Interviewer: How does a nanobody grip a surface that mixes acidic helices, charged strands and loops with exposed backbone? That is the problem posed by this site on the putative N-acetyltransferase YjaB.

The target sequence is MNKGDIRRAQVADAPAMARIVSDWEAATDWMPSIYGPEEIADMIREAMPEREMWVAGNPIEGYLSFDPKVNRVGGLYCRKTGAGLGKALMEKAKEGRDFIWLHTHEANEAAQRFYKREGFEEVSRHDGDIHKGLREVRMEWRR

The starting nanobody is QVQLQESGGGLVQPGGSLRLSCAASGTIIKLYPMGWYRQAPGKERELVASIFGNGKTNYAESVEGRFTISRDNVKNTLYLQMNSLKPEDTAMYYCRDGYHDSWGQGTQVTVSS

This is the structural model for those sequences.
């Protein structure tokens, strides 16, 4: 694992970041694909001034989006599991903070296991994320 | 700190109507996805309706055509107009700011003859 591969995302990275999201959605049978990769890239560029976005790898193999105004991890995507990229990206969200939170889908059992290993605890769940009504879990991390 | 206060619940007969209100502070409801959820006895809380910053709406299949979500951006208040109420609509109804993950205390709706 090369720890020097984590850096702040730049506007030019948005297509590669969007491709990771789009590829994950296409491979995930319970997750509807609402937006194509170009639309996702536009969303990433639009959000970038308000978020801390980190990319991992060269070429890019993972990314994390964090909103420091509300301490929310908005997204964490990695092409490979078990290579430590997710942990390295998550450390950027934790750095300098005592509290962060996120939502993940109930169907995303792998993500839930990862977040538990990272010290997150489930605090609630309900039937219906605000966008599509998919079952959703809130998880919190406290230093 | 986001605070959400629901009101307008009550007891109605089948076929009746109610309008729920959610007064919000600490957030600007125009800017964030807002929603109504409900929790019936013995069931998990489920999404009923949502409205997004661009004004688009989404409804659960079970309420589409009968319920209308709306907002008053001046009063910073979210509404749920519920028409043609059925016993199956009996639940505690909650307002939610989906971005901040904030919930109100709930208002009870009971539909029975």
């Amino acid at each position: 694992m090369n720890k020097g591969d984590i850096r702040r995302a730049q506007v030019a990275d948005a297509p590669a970041m969007a491709r990771i999201v789009s590829d994950w959605e296409a491979a995930t049978d319970w997750m509807p694909s609402i937006y194509g990769p170009e639309e996702i890239a536009d969303m990433i560029r639009e959000a970038m001034p308000e978020r801390e976005m980190w990319v991992a790898g060269n070429p890019i193999e993972g990314y994390l989006s964090f909103d420091p105004k509300v301490n929310r991890v908005g997204g964490l995507y990695c092409r490979k599991t078990g290579a430590g990229l997710g942990k390295a990206l998550m450390e950027k969200a934790k750095e300098g903070r005592d509290f962060i939170w996120l939502h993940t889908h109930e169907a995303n059992e792998a993500a839930q296991r990862f977040y538990k290993r990272e010290g997150f605890e489930e605090v609630s769940r309900h039937d219906g994320d605000i966008h599509k009504g998919l079952r959703e879990v809130r998880m919190e991390w406290r230093r | 700190q986001v605070q959400l206060q629901e009101s307008g619940g009550g007891l109605v007969q089948p076929g009746g109507s109610l309008r729920l209100s959610c007064a919000a502070s600490g957030t600007i409801i125009k800017l964030y996805p807002m929603g109504w959820y409900r929790q019936a006895p013995g069931k998990e809380r489920e999404l009923v309706a949502s409205i997004f910053g661009n004004g688009k709406t989404n409804y659960a299949e079970s309420v589409e055509g009968r319920f209308t979500i709306s907002r008053d951006n001046v009063k910073n208040t979210l509404y749920l107009q519920m028409n043609s109420l059925k016993p199956e609509d009996t639940a505690m109804y909650y307002c939610r700011d989906g971005y901040h993950d904030s919930w109100g205390q709930g208002t009870q709706v009971t539909v029975s003859s």

Designer: It has to satisfy polar groups that would otherwise bind water, while covering nonpolar patches. All structures and binding effects here come from evaluating modelled interfaces, not from measurement. Numbering runs sequentially along each chain, without an antibody scheme.

Interviewer: The first candidate is D101T, in CDR3. What does the aspartate touch?

Designer: It lies against the target's Trp101 and His103, hydrogen-bonds to that histidine and pairs with target Arg138. The predicted effect is negative. No reliable pose emerges, perhaps because threonine cannot replace the carboxylate's polar interactions.

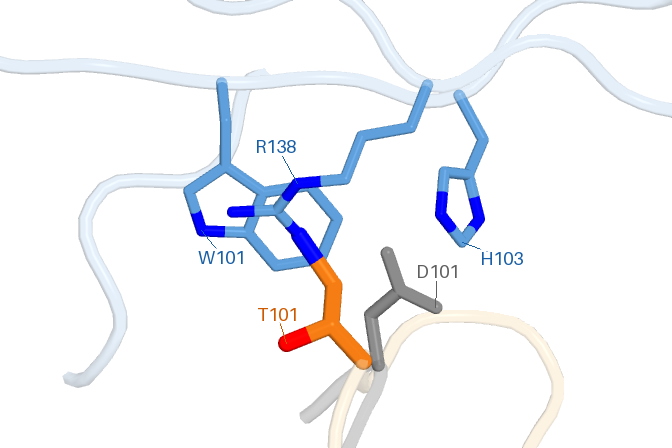
D101T beside target Trp101, His103 and Arg138, with the old side chain gray, the new one orange and target residues blue. Here and below, any dashes link polar atoms that lie close in one sampled model; only those that persist from model to model count as bonds in the text.

Interviewer: And S50D, in CDR2?

Designer: Ser50 touches target Ile130 and hydrogen-bonds to its backbone. The edit is expected to hurt. The binder's placement becomes uncertain; a charge may be costly where a small hydroxyl fits.

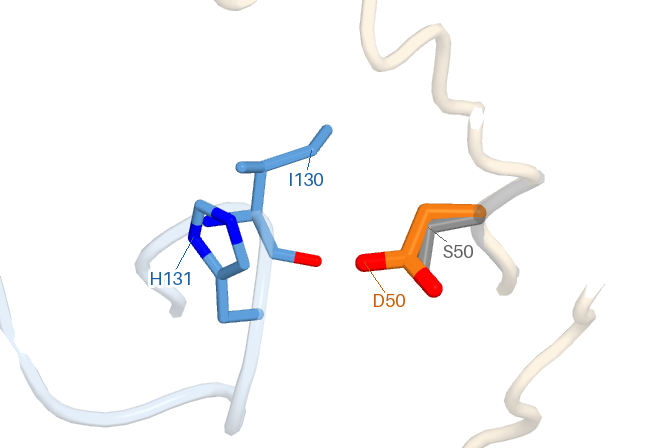
S50D near target Ile130 and His131.

Interviewer: What about I29L, in CDR1?

Designer: Ile29 has no consistent target contact, and predicted binding is essentially unchanged. Leucine makes none either, which probably explains it. The parent sequence stays.

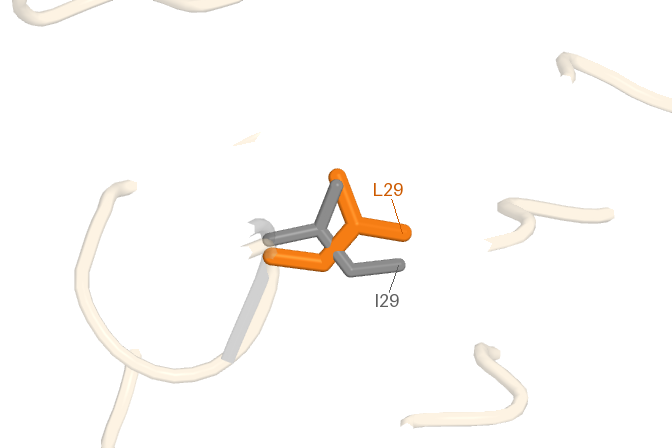
I29L, with no target residue close enough to draw.

Interviewer: Could D101Y work?

Designer: It replaces the aspartate that meets target Trp101, His103 and Arg138, and predicted affinity is lower. There is no dependable pose, suggesting that a ring is a poor substitute for the compact acid.

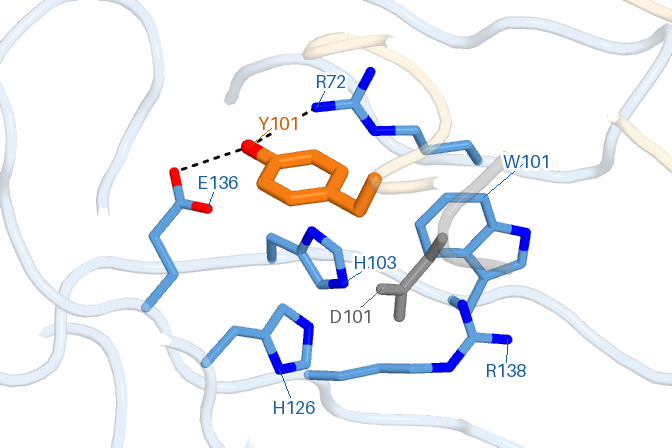
D101Y amid target residues including Trp101, His103 and Arg138.

Interviewer: What does Y99F do in CDR3?

Designer: Tyr99 rests on target Asp67 and hydrogen-bonds to it. Removing the hydroxyl is predicted to be advantageous, so this becomes the parent sequence. Phe99 settles against target Met43, Ala47 and Arg51, its backbone bonding to Arg51 and Arg72. The ring seems to find a less polar seat, outweighing shifts that cost binder Asp101 its salt bridge.

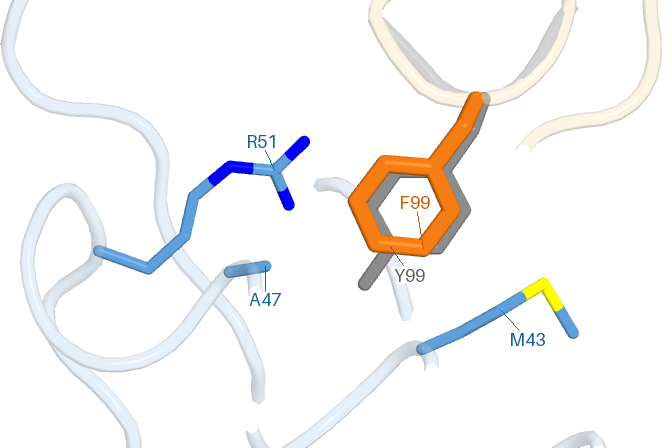
Y99F with target Met43, Ala47 and Arg51.

Interviewer: Then F99L?

Designer: That swaps out the ring lying on target Met43, Ala47 and Arg51. Predicted binding is sharply reduced, with no convincing pose. Hydrophobicity alone seems insufficient; the flat shape may matter.

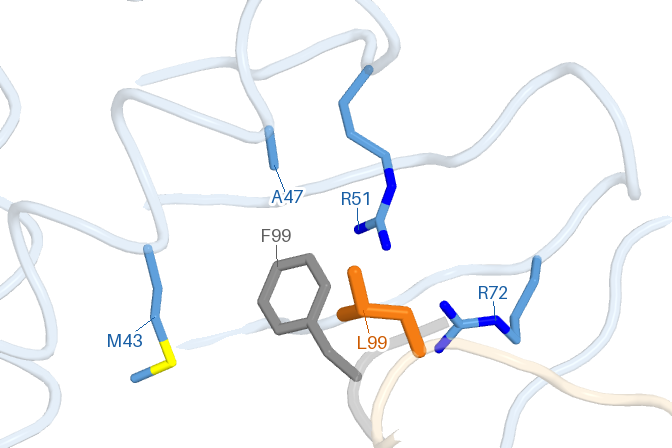
F99L near target Met43, Ala47, Arg51 and Arg72.

Interviewer: How does Y32R fare in CDR1?

Designer: Tyr32 contacts target Met43 and Glu46 and hydrogen-bonds to the Ala47 backbone. The predicted effect is positive, and the edit is carried forward. Arg32 forms a salt bridge with target Glu50, while binder Gly26 and Asn54 gain hydrogen bonds. Complementing the acidic helix plausibly repays some lost hydrophobic contact.

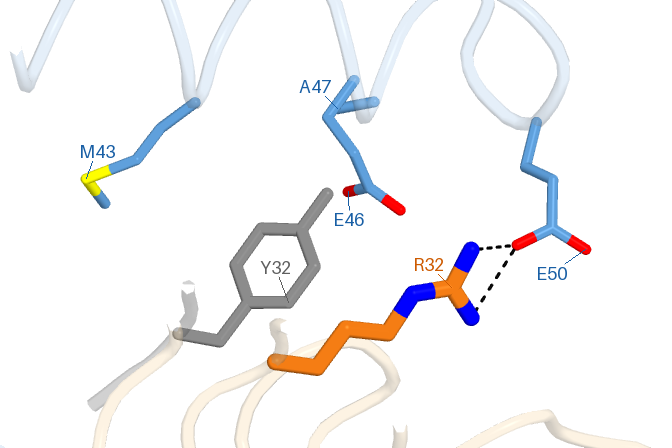
Y32R alongside target Met43, Glu46, Ala47 and Glu50.

Interviewer: And R96Y, in CDR3?

Designer: Arg96 bonds to the target's Gly128 backbone, touches Ile130 and pairs with Glu136. The edit is predicted to be very damaging. Tyrosine keeps only the Ile130 contact, so the charge and hydrogen bonding probably matter most.

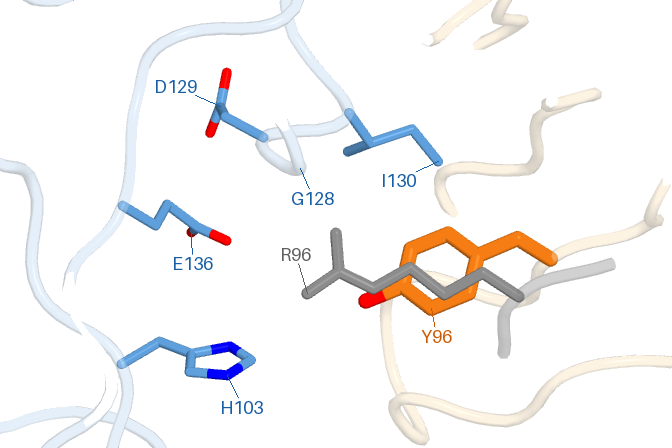
R96Y among target His103, Gly128, Asp129, Ile130 and Glu136.

Interviewer: What if D101R reverses a charge?

Designer: Asp101 now lies against target Arg72 and Trp101, bonded to His103 and near the like-charged Glu136. Predicted affinity is far lower, and no pose is trustworthy. With threonine and tyrosine also disfavored, a short hydrogen-bond acceptor seems more valuable than relieving that repulsion.

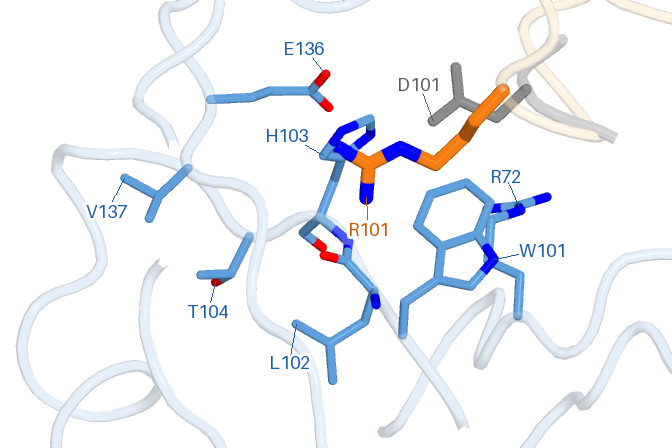
D101R near target residues including Arg72, Trp101, His103 and Glu136.

Interviewer: What of K56M, in CDR2?

Designer: Lys56 only grazes target Ile34. Predicted binding is reduced. Methionine does lie against Ile34, while binder Leu47 loses contact with target Lys132, but these changes offer no clear explanation.

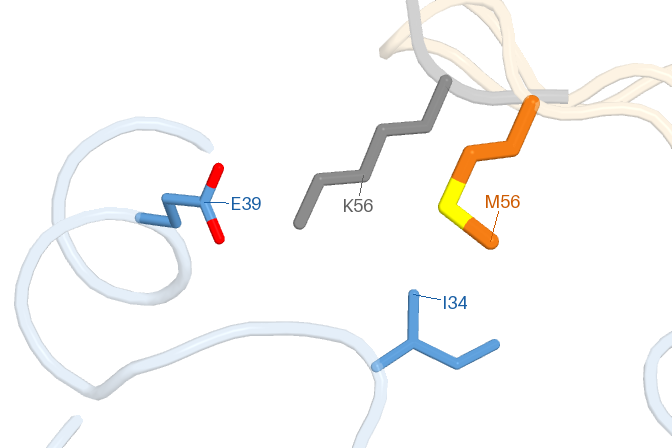
K56M beside target Ile34 and Glu39.

Interviewer: Suppose F99Y restores the hydroxyl?

Designer: Phe99 currently sits on target Ala47, Glu50 and Arg51. The reversal is expected to hurt badly. No reliable pose appears, consistent with a seat that suits an unsubstituted ring.

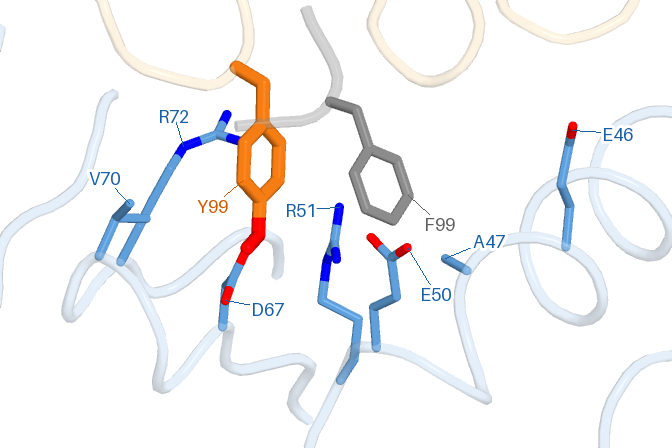
F99Y amid target residues including Ala47, Glu50, Arg51 and Asp67.

Interviewer: How about N54R, in CDR2?

Designer: Asn54 touches target Tyr35 and hydrogen-bonds to Glu39. Arginine is predicted to be tolerated, without a gain, and is not kept. It forms salt bridges to target Asp42 and Glu46, which may merely offset the contacts surrendered.

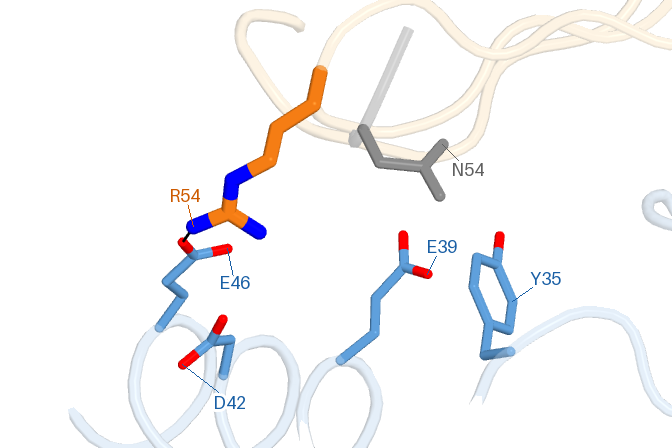
N54R with target Tyr35, Glu39, Asp42 and Glu46.

Interviewer: Does S50D behave differently in this parent sequence?

Designer: Ser50 still bonds to the target's Ile130 backbone, and the predicted effect is strongly negative. Aspartate bonds to target His131 but approaches Asp129, and binder Tyr37 loses its hydrogen bonds to that loop's backbone. Repulsion probably disturbs the network.

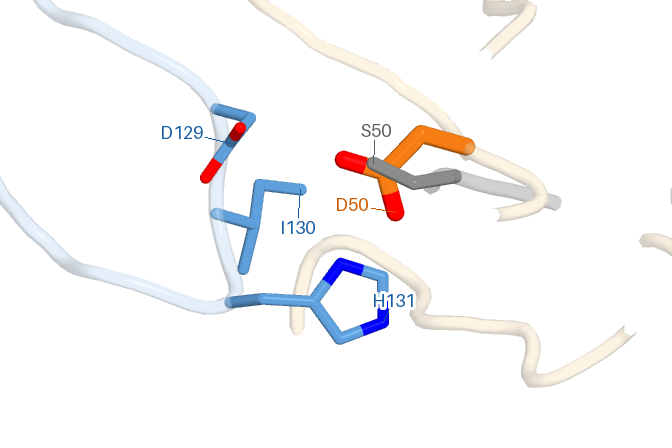
S50D near target Asp129, Ile130 and His131.

Interviewer: What happens with G98N, in CDR3?

Designer: Gly98 just brushes target Arg72 and Ile130. Predicted affinity falls steeply, with no credible pose. A side chain may not fit, or the loop may need glycine's backbone freedom.

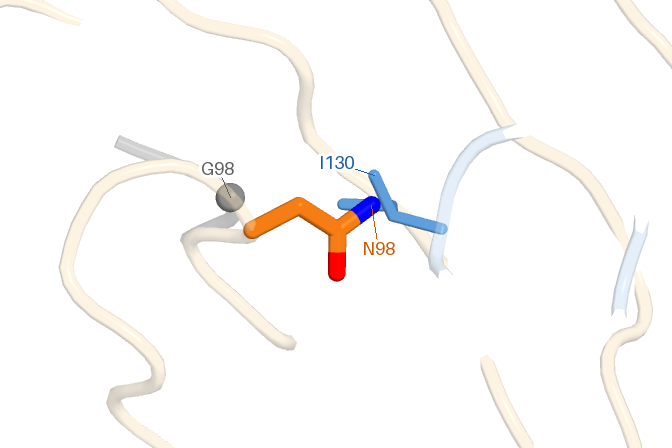
G98N beside target Ile130.

Interviewer: And N58D, in CDR2?

Designer: Asn58 makes only glancing contact with target His131. Predicted binding is about the same, so the parent sequence stands. Aspartate is equally peripheral, which may be why its charge matters little.

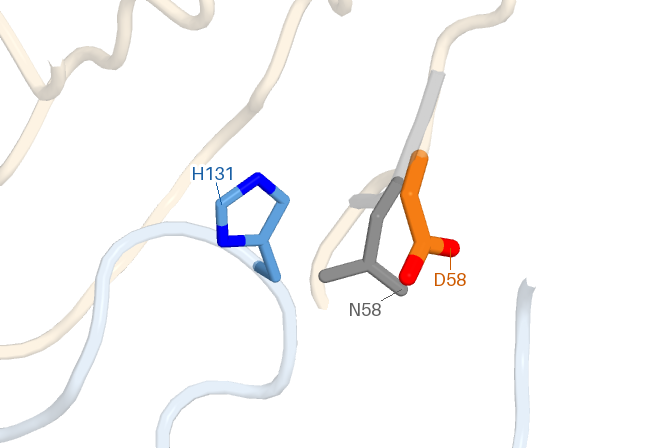
N58D beside target His131.

Interviewer: What about a nonpolar side chain, G98I?

Designer: It replaces the same glycine skimming target Arg72 and Ile130, and is predicted to be severely damaging. Again the pose is uncertain. That polar and nonpolar replacements both suffer points to space or backbone geometry.

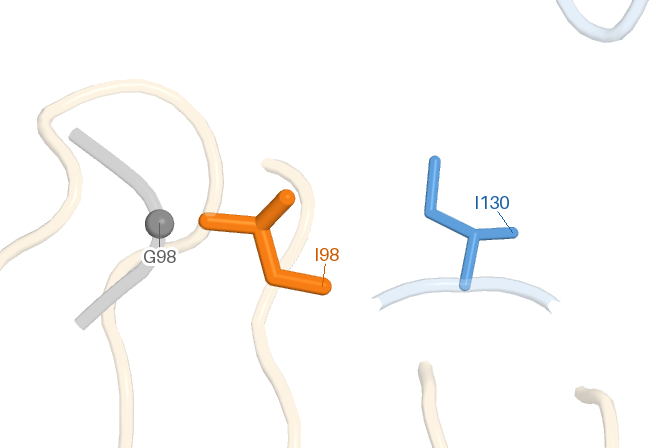
G98I beside target Ile130.

Interviewer: What does F52W do in CDR2?

Designer: Phe52 lies against target Tyr35 and His131. The edit is expected to help greatly, and joins the parent sequence. Tryptophan keeps those contacts, adds target Ile34 and Lys132, and hydrogen-bonds to the His131 backbone. Its broader ring and NH donor apparently suit the space between two target loops.

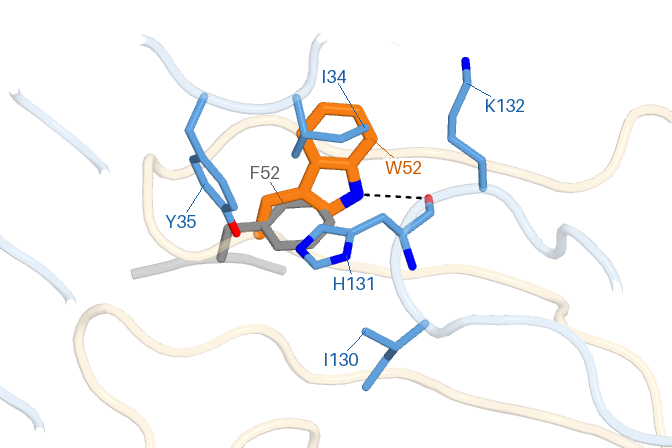
F52W among target Ile34, Tyr35, Ile130, His131 and Lys132.

Interviewer: And G35R, in CDR1?

Designer: Gly35 scarcely reaches target Ile130. Predicted binding is greatly reduced, and no dependable pose emerges. Arginine probably crowds the spot where the target loop rests.

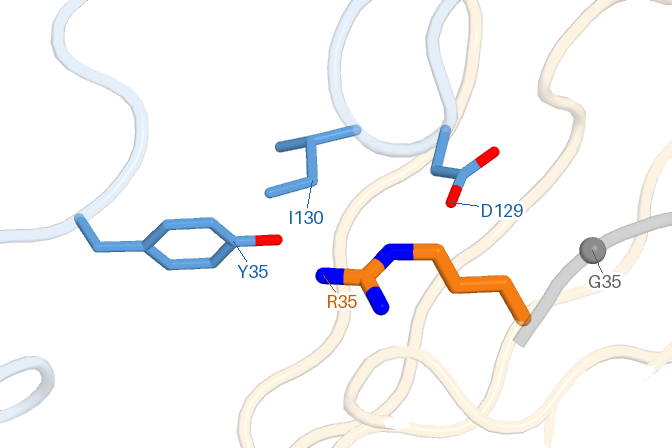
G35R near target Tyr35, Asp129 and Ile130.

Interviewer: Which design comes out best overall?

Designer: Y32R/F52W/Y99F, with a confidently modelled interface and far higher predicted affinity than the start.

Its sequence is QVQLQESGGGLVQPGGSLRLSCAASGTIIKLRPMGWYRQAPGKERELVASIWGNGKTNYAESVEGRFTISRDNVKNTLYLQMNSLKPEDTAMYYCRDGFHDSWGQGTQVTVSS

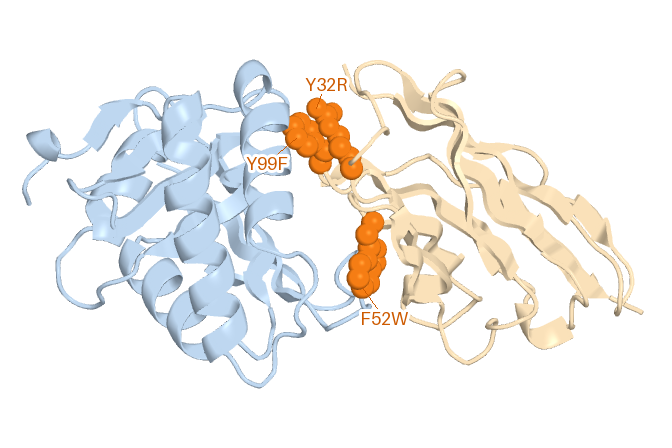
The final complex, with the target pale blue, the binder pale orange and side chains that differ from the start as orange spheres.

Interviewer: So what does this target want from a binder?

Designer: The predictions favor phenylalanine at binder position 99 against the target helix, arginine at 32 facing target Glu46 and Glu50, and tryptophan at 52 between target Tyr35 and His131. Binder Tyr37, Ser50 and Arg96 hydrogen-bond to the backbone of the target loop around Ile130, with Arg96 also pairing with target Glu136. Position 101 appears to need a compact acceptor, aspartate, for target His103.

They argue against an acid at binder position 50, leucine or tyrosine at 99, tyrosine at 96, methionine at 56, and bulk in place of Gly35 or Gly98. Positions 29, 54 and 58 accept the edits tried, but even new salt bridges need not raise predicted affinity.